Side-chain substitutions in a nanobody against a DUF1127 domain-containing protein

The starting design is a 126-residue nanobody: QVQLVESGGGLVQAGGSLRLSCAASGNLGIIYSMGWYRQTPGSQRELVATILNLAGNFAGNTNYVDSVKGRFTISGDNAKNTVYLQMSSLKPEDTAVYYCNLKGQGGSSRGLHDYWGQGTQVTVSS

Its target is a DUF1127 domain-containing protein, or possibly one domain of it: MALVQDIQLTEGGFTALKAKFSEALARRKVYRQTLNELRTLSNRELADLGLNHSMITRVAYEAAYGK

The two are predicted to dock like this:
């Protein structure tokens, strides 16, 4: 019991760490892509989405890291 | 590029309820809004309600025209890329053709484009 659980926790721990690292990279990509797209929009275009330039960093962060 | 499939229109008595649906498909991009506009003959399309989508999730960033606030609710289903307009306490002046709209880049790197559904008739009788 303890040895098998220790082995599974060690394997699961390593796999979980790789998954968290991969997820962090993916979320950073979403953040940068979202922010870059928002930065290409004019003030009028942002207003059409219900946004303004003061919000774009927060919106990109929420898109990448929300919940 | 972007296709919108609307459903849910019809005839309803004043005070009644109706729910419109609009499913989006195609290259939608990371940031876009969806919603409804409505139009009566001889008038321009009027915004009714919109909801923002951020990286595949419909956000709580909603807008409503004043005349429908408290009566209409826009919401989204992330898995289906579908928005719903729940219309309650309907009045005869809500009678119009309702058009689903998506405002997004649609795979283009140049600004926002409007995409429109075919329209669905909503008729509210007294």
């Amino acid at each position: 019991m303890a040895l098998v659980q220790d082995i599974q926790l060690t394997e699961g721990g390593f796999t979980a760490l790789k998954a968290k690292f991969s997820e962090a990279l993916a979320r950073r990509k979403v953040y940068r892509q979202t922010l870059n797209e928002l930065r290409t929009l004019s003030n009028r275009e942002l207003a059409d989405l219900g946004l303004n330039h003061s919000m774009i960093t927060r919106v990109a962060y929420e898109a990448a890291y929300g919940k | 590029q972007v296709q919108l499939v609307e459903s849910g229109g019809g005839l309803v008595q004043a005070g009644g309820s109706l729910r419109l649906s609009c499913a989006a498909s195609g290259n939608l991009g990371i940031i876009y809004s969806m919603g409804w506009y409505r139009q009566t003959p001889g008038s321009q399309r009027e915004l009714v309600a919109t909801i923002l989508n951020l990286a595949g999730n419909f956000a709580g960033n909603t807008n409503y025209v004043d005349s429908v606030k408290g009566r209409f609710t826009i919401s989204g289903d992330n898995a289906k890329n579908t928005v719903y307009l729940q219309m309650s306490s309907l009045k005869p002046e809500d009678t119009a053709v309702y058009y689903c709209n998506l405002k997004g880049q649609g795979g283009s790197s140049r600004g926002l484009h409007d995409y429109w559904g075919q329209g669905t008739q909503v008729t509210v009788s007294s």

All structures and outcomes here are computed, and none has been checked by experiment. Residues are numbered sequentially along each chain, without an antibody numbering scheme.

The nanobody meets a largely helical surface with all three binding loops. In CDR1, Ile30 rests against target Gln33, Thr34 and Glu37, and Ile31 against target Thr34 and Leu38. In CDR2, Leu52 covers target Leu49 and Leu51, while Leu54 meets target Val59 and Ala63. In CDR3, Lys103 lies against target Asp48, and Leu112 contacts target Leu41, Glu45 and Leu49, its backbone hydrogen-bonding to that glutamate. Each variant makes substitutions in the binder, starting from the best design so far.

1. Q: What does Leu112→Gly do in CDR3? A: It is computed to be unfavorable, and the starting design stays. Leucine covers target Leu41, Glu45 and Leu49, whereas the glycine variant cannot be placed reliably on the target. Losing a nonpolar side chain and loosening the loop may both contribute.

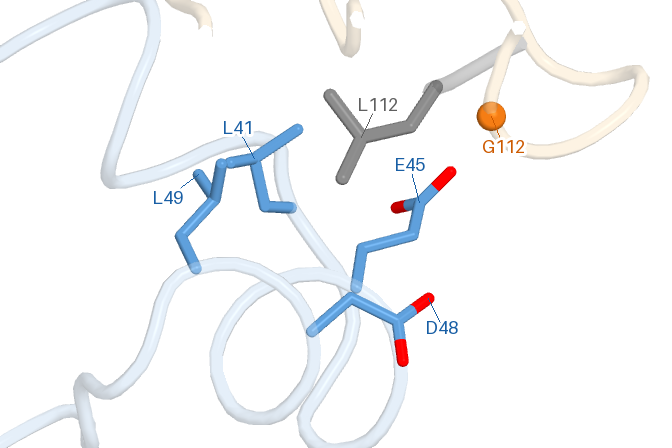
Leu112→Gly, with the old side chain in gray, the new residue in orange and target Leu41, Glu45, Asp48 and Leu49 in blue. In every panel, a dashed line is a polar contact in that particular model; the description keeps to bonds found in a majority of the models.

2. Q: How does Leu52→Thr fare in CDR2? A: It is predicted to be neutral and is not kept. Packing against target Leu49 and Leu51 gives way to a hydrogen bond with the Leu49 backbone. Binder Ile31 and Ser33 also reach target Leu49, and Ser33 bonds to the backbone of target Asp48, plausibly offsetting the lost packing.

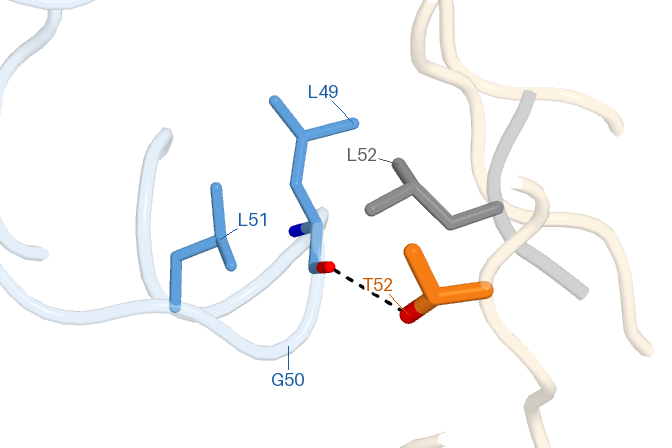
Leu52→Thr beside target Leu49, Gly50 and Leu51.

3. Q: What about Leu52→Thr + Lys103→Arg + Gln105→Arg, across CDR2 and CDR3? A: The calculation favors this variant, which becomes the best design so far. Thr52 bonds to the backbone of target Leu49 while touching Leu51, and Arg103 stays against target Asp48. Where Gln105 only grazes the surface, the longer Arg105 hydrogen-bonds to target Thr40 and lies against Leu41. Binder Ser33 gains contact with target Leu49, and binder Asn57 bonds to the backbone of target Ala63. Binder Ile30 leaves target Gln33, and Leu112 loses its bond to target Glu45. Since Thr52 alone is neutral, the arginines probably contribute, but neither is isolated.

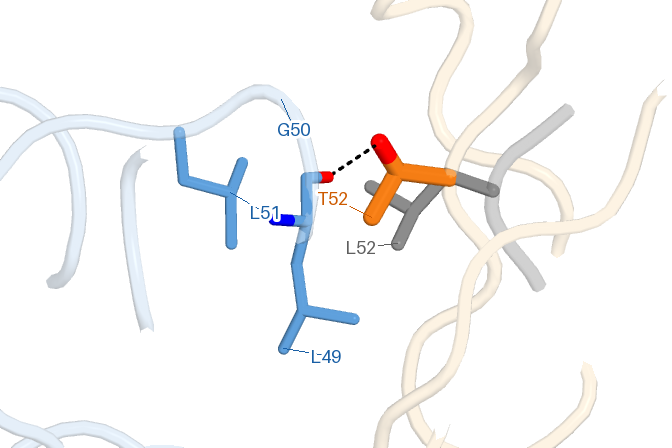
The Leu52→Thr part of this variant, with target Leu49, Gly50 and Leu51.

4. Q: What follows from Ile31→Arg + Ser33→Met + Asn57→Ile in CDR1 and CDR2? A: The combination is predicted to be strongly deleterious. Beforehand, Ile31 contacts target Glu37, Leu38 and Leu41, Ser33 touches target Leu49, and Asn57 bonds to target Ala63. Afterward, no dependable binding arrangement emerges. A charge among leucines, extra bulk or a missing polar group could each be responsible.

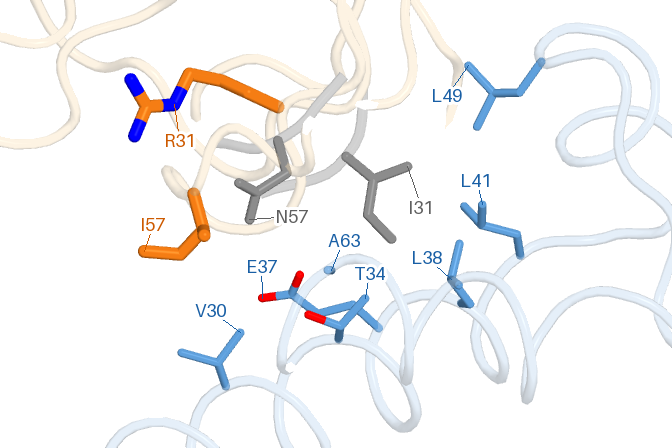
Ile31→Arg and Asn57→Ile, with target residues including Glu37, Leu38, Leu41 and Ala63.

5. Q: Does Tyr32→Phe in CDR1 make a difference? A: It is about level by the score, so tyrosine stays. Either ring only brushes target Leu49, although binder Ile30 gains contact with target Thr34. The tyrosine hydroxyl appears dispensable.

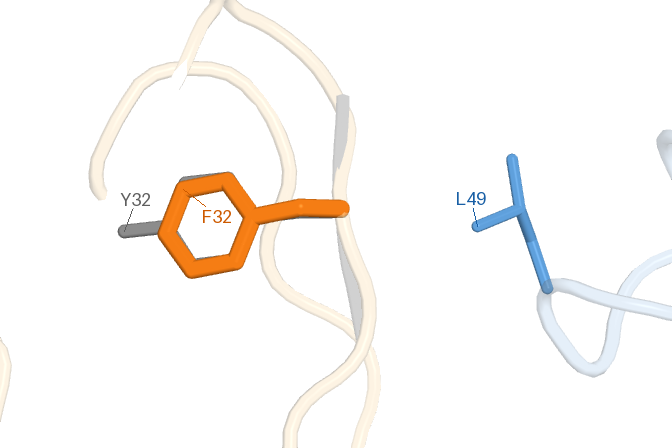
Tyr32→Phe near target Leu49.

6. Q: What happens with Arg105→Thr in CDR3? A: The calculation strongly disfavors it. Arginine reaches target Thr40 and Leu41, but with threonine the binder's placement becomes uncertain. Threonine can also hydrogen-bond, yet it may be too short to supply the same packing.

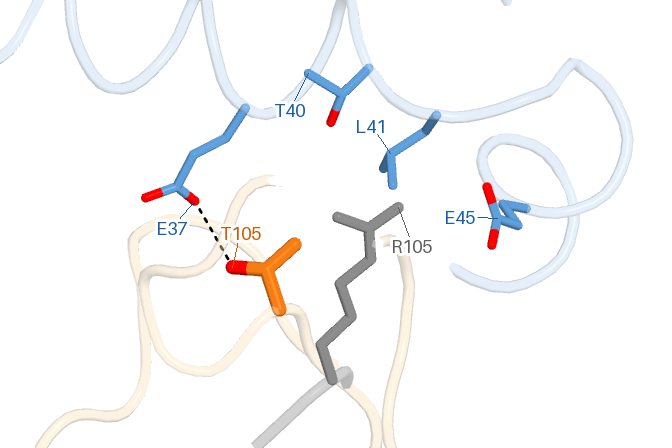
Arg105→Thr with target Glu37, Thr40, Leu41 and Glu45.

7. Q: How does the design respond to Ile31→Tyr in CDR1? A: This variant is far inferior by the score. Isoleucine fits against target Glu37, Leu38 and Leu41, while tyrosine yields no convincing complex. A large, flat ring with a polar tip probably fits poorly where a compact aliphatic group sits.

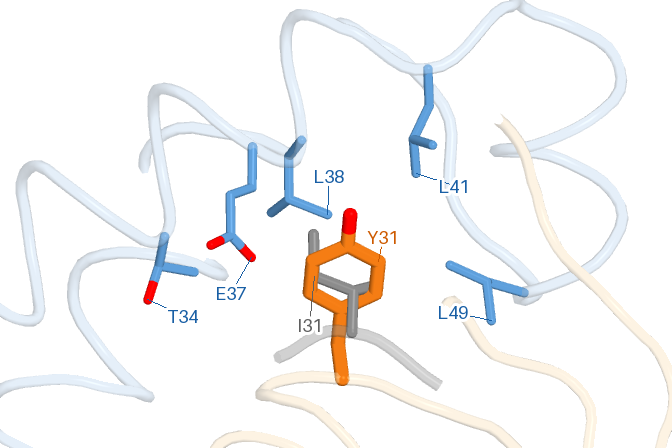
Ile31→Tyr with target Thr34, Glu37, Leu38, Leu41 and Leu49.

8. Q: And Thr52→Met in CDR2? A: It is computed to be highly unfavorable. Threonine bonds to the backbone of target Leu49 and touches Leu51, whereas methionine leaves the docking unresolved. Leucine also lacks a hydroxyl and does about as well as threonine, so methionine's length or flexibility is a likelier cause than the lost bond alone.

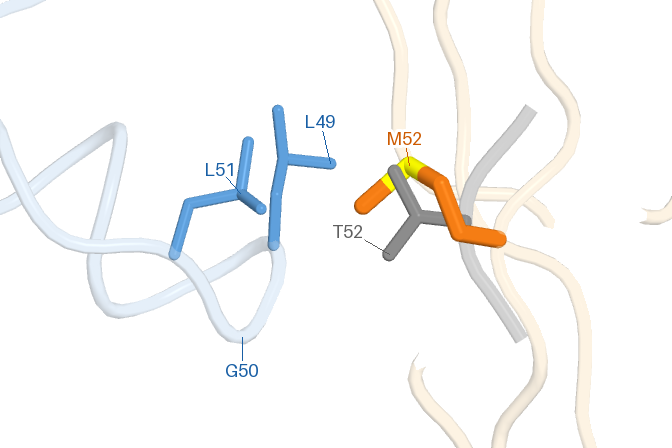
Thr52→Met beside target Leu49, Gly50 and Leu51.

9. Q: What comes of Ile31→Thr + Leu54→Asn + Asn57→Tyr in CDR1 and CDR2? A: Together they are strongly disfavored by the calculation. The original residues contact the target around Leu38, Val59 and Ala63, respectively, and the variant has no trustworthy placement. Making two nonpolar contacts polar could be costly, but that effect cannot be separated from the new tyrosine's.

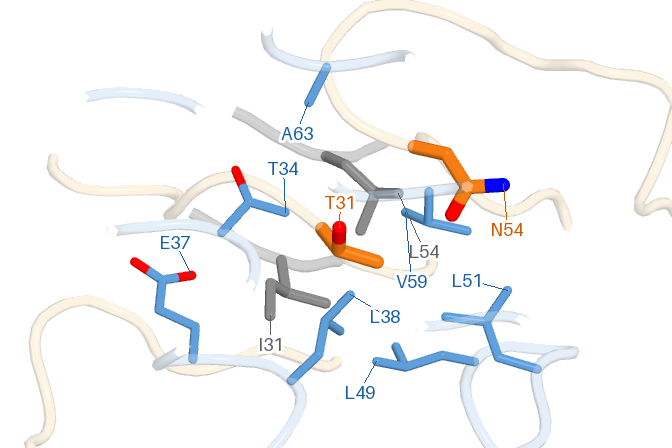
Ile31→Thr and Leu54→Asn, with target residues including Leu38, Leu51, Val59 and Ala63.

10. Q: Where does Asn57→Asp in CDR2 leave the design? A: It is predicted to be severely deleterious. Asparagine hydrogen-bonds to the backbone of target Ala63, while aspartate gives no reliable complex. The two are nearly the same shape, so the new negative charge, or the loss of a hydrogen-bond donor, is the likely cause.

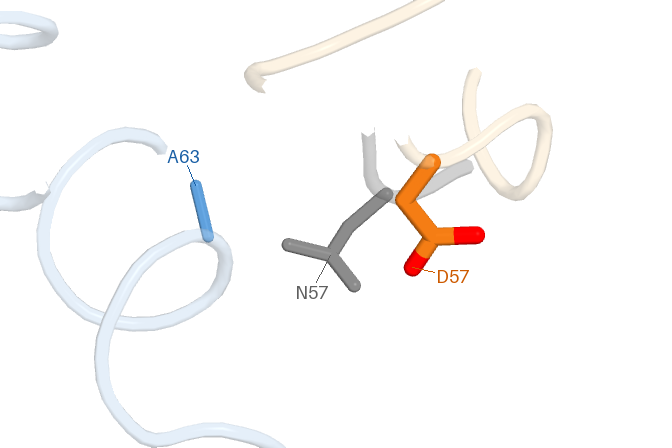
Asn57→Asp near target Ala63.

11. Q: What is the effect of Leu54→Ile in CDR2? A: It is computed to be favorable and is carried forward. Leucine touches target Val59, whereas isoleucine meets target Leu51 and Ala63. Binder Ile30 regains target Thr34, and binder Asn57 loses its bond to target Ala63, so that bond seems inessential. Moving the branch nearer the backbone may suit this nonpolar patch better.

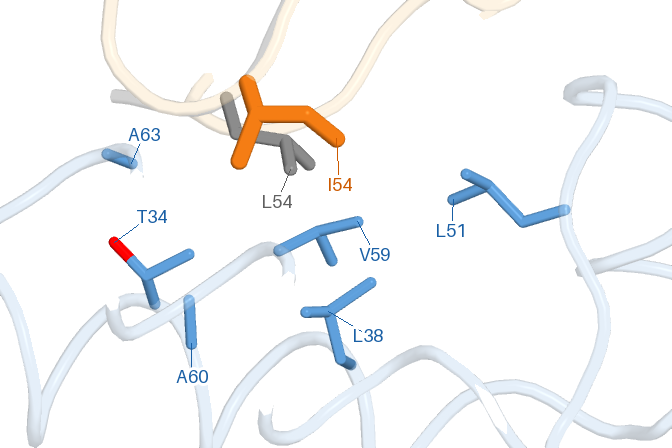
Leu54→Ile among target residues including Leu51, Val59 and Ala63.

12. Q: How does Arg105→Ser in CDR3 compare? A: By the score, it is far inferior to the best design so far. Hydrogen bonds to the side chain and backbone of target Thr40, and contact with Leu41, are exchanged for a bond to target Glu37. Binder Arg103 gains a salt bridge with target Asp48, but binder Ser33, Thr52 and Ile54 lose their packing against target Leu49, Leu51 and Ala63, respectively. The new polar contacts apparently cannot repay that loss.

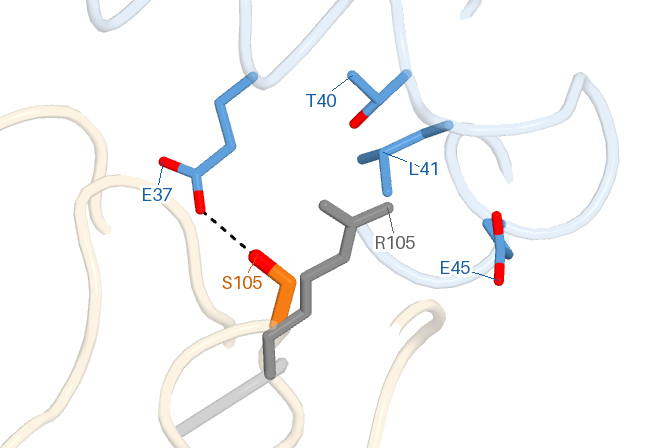
Arg105→Ser with target Glu37, Thr40, Leu41 and Glu45.

13. Q: What do Ala55→Ser + Arg105→Lys + Gly111→Arg do in CDR2 and CDR3? A: The set is predicted to be neutral and is not adopted. Like alanine, Ser55 only skims target Val30, Thr34 and Ala63. Gly111 grazes target Glu45, and Arg111 finds no lasting partner. Lys105 keeps contact with target Leu41 without bonding to Thr40, which suggests that the carbon chain matters more than those bonds, though the other substitutions could mask a cost.

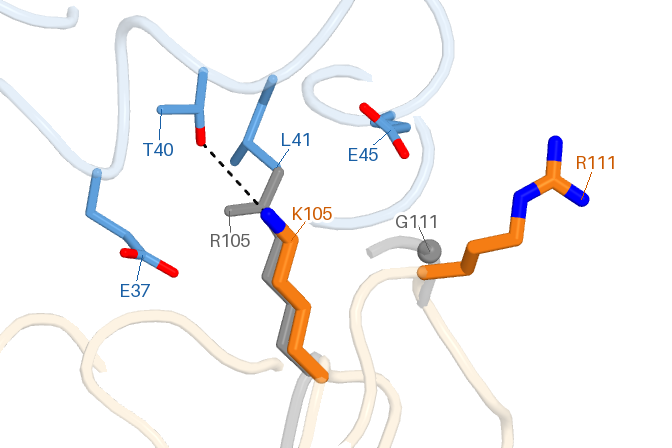
Arg105→Lys and Gly111→Arg, with target Glu37, Thr40, Leu41 and Glu45.

14. Q: What of Tyr32→Met in CDR1? A: It is disfavored by the calculation. Both side chains make only glancing contact with target Leu49, so the contacts do not explain the result. Given that phenylalanine is tolerated, a ring may help support the loop.

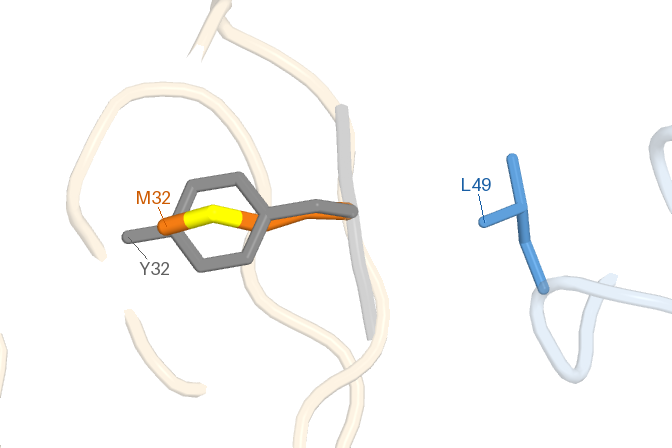
Tyr32→Met near target Leu49.

15. Q: How do Ser33→Asp + Arg105→Lys + Leu112→Glu fare in CDR1 and CDR3? A: This variant is computed to be very unfavorable. Asp33 and Lys105 scarcely reach their predecessors' partners, target Leu49 and Leu41, and Glu112 gives up target Glu45 and Leu49. The binder shifts: Thr52 loses its bond to target Leu49 and its contact with Leu51, and Ile54 leaves target Ala63. Instead, binder Ile31 and Ala55 touch target Leu49 and Thr34, respectively, and binder Asn61 bonds to the backbone of target Asp48. The two new carboxylates may be repelled by target Glu45 and Asp48, though no single substitution can be blamed.

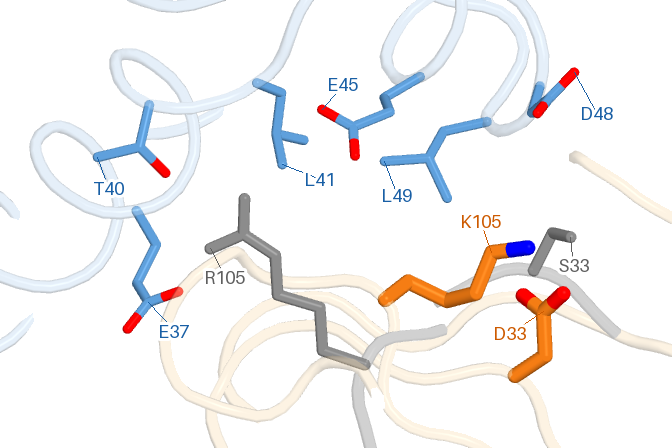
Arg105→Lys and Ser33→Asp, with target residues including Leu41, Glu45, Asp48 and Leu49.

16. Q: What does Arg105→Leu do in CDR3? A: It is predicted to be beneficial and is kept. Leucine trades arginine's contacts with target Thr40 and Leu41 for packing against target Glu37, Leu38 and Leu49. Binder Ile30 moves from target Thr34 to Ala63, and binder Ile31 from target Glu37 to Val59. Binder Ser33 bonds to the backbone of target Asp48, while Thr52 loses contact with target Leu51. Considering threonine, serine and lysine as well, this position seems to need a substantial hydrocarbon surface more than a charge.

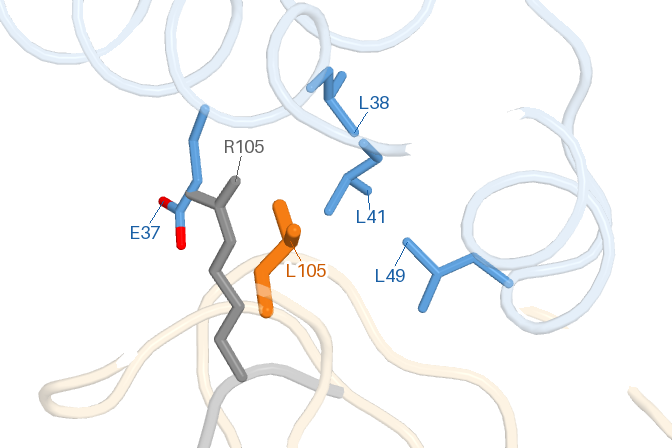
Arg105→Leu, with the old binder laid onto the new pose, beside target Glu37, Leu38, Leu41 and Leu49.

The best design overall carries Leu52→Thr + Leu54→Ile + Lys103→Arg + Gln105→Leu. It is far superior to the start by the score, and its interface is predicted with moderate confidence. Its sequence is: QVQLVESGGGLVQAGGSLRLSCAASGNLGIIYSMGWYRQTPGSQRELVATITNIAGNFAGNTNYVDSVKGRFTISGDNAKNTVYLQMSSLKPEDTAVYYCNLRGLGGSSRGLHDYWGQGTQVTVSS

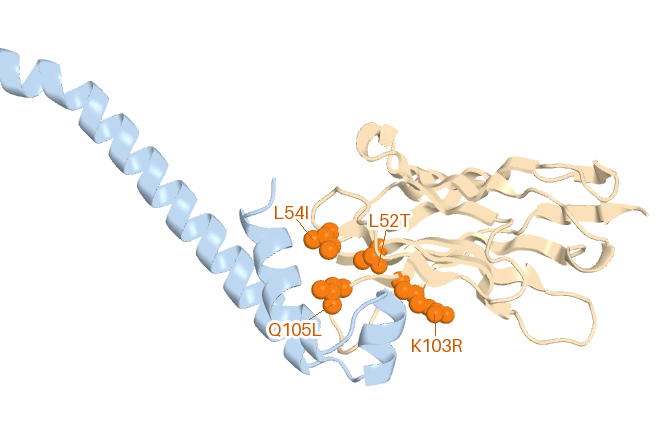
The whole final complex, with the target in pale blue, the binder in pale orange and the side chains that differ from the start as orange spheres.

What, then, does this target want? The predictions favor aliphatic side chains over its nonpolar surface: binder Ile31 on target Leu38 and Val59, binder Ile54 on target Val59, Glu62 and Ala63, binder Leu105 on target Glu37, Leu38 and Leu49, and binder Leu112 on target Leu41, Glu45 and Leu49. Binder Ile30 and Ala55 add cover over target Ala63.

Polar contacts accompany this packing, although their individual value is less certain. Binder Ser33, Thr52 and framework Asn61 bond to the target backbone at Asp48, Leu49 and Gly50, respectively. Binder Arg103 forms a salt bridge with target Asp48, and the backbone of binder Gly106 bonds to target Glu37.

On the binder, the predictions also favor keeping an aromatic ring at 32 and avoiding tyrosine at 31, methionine at 52, aspartate at 57, short polar side chains at 105 and glycine at 112. More tentatively, they argue against new negative charges facing target Glu45 and Asp48.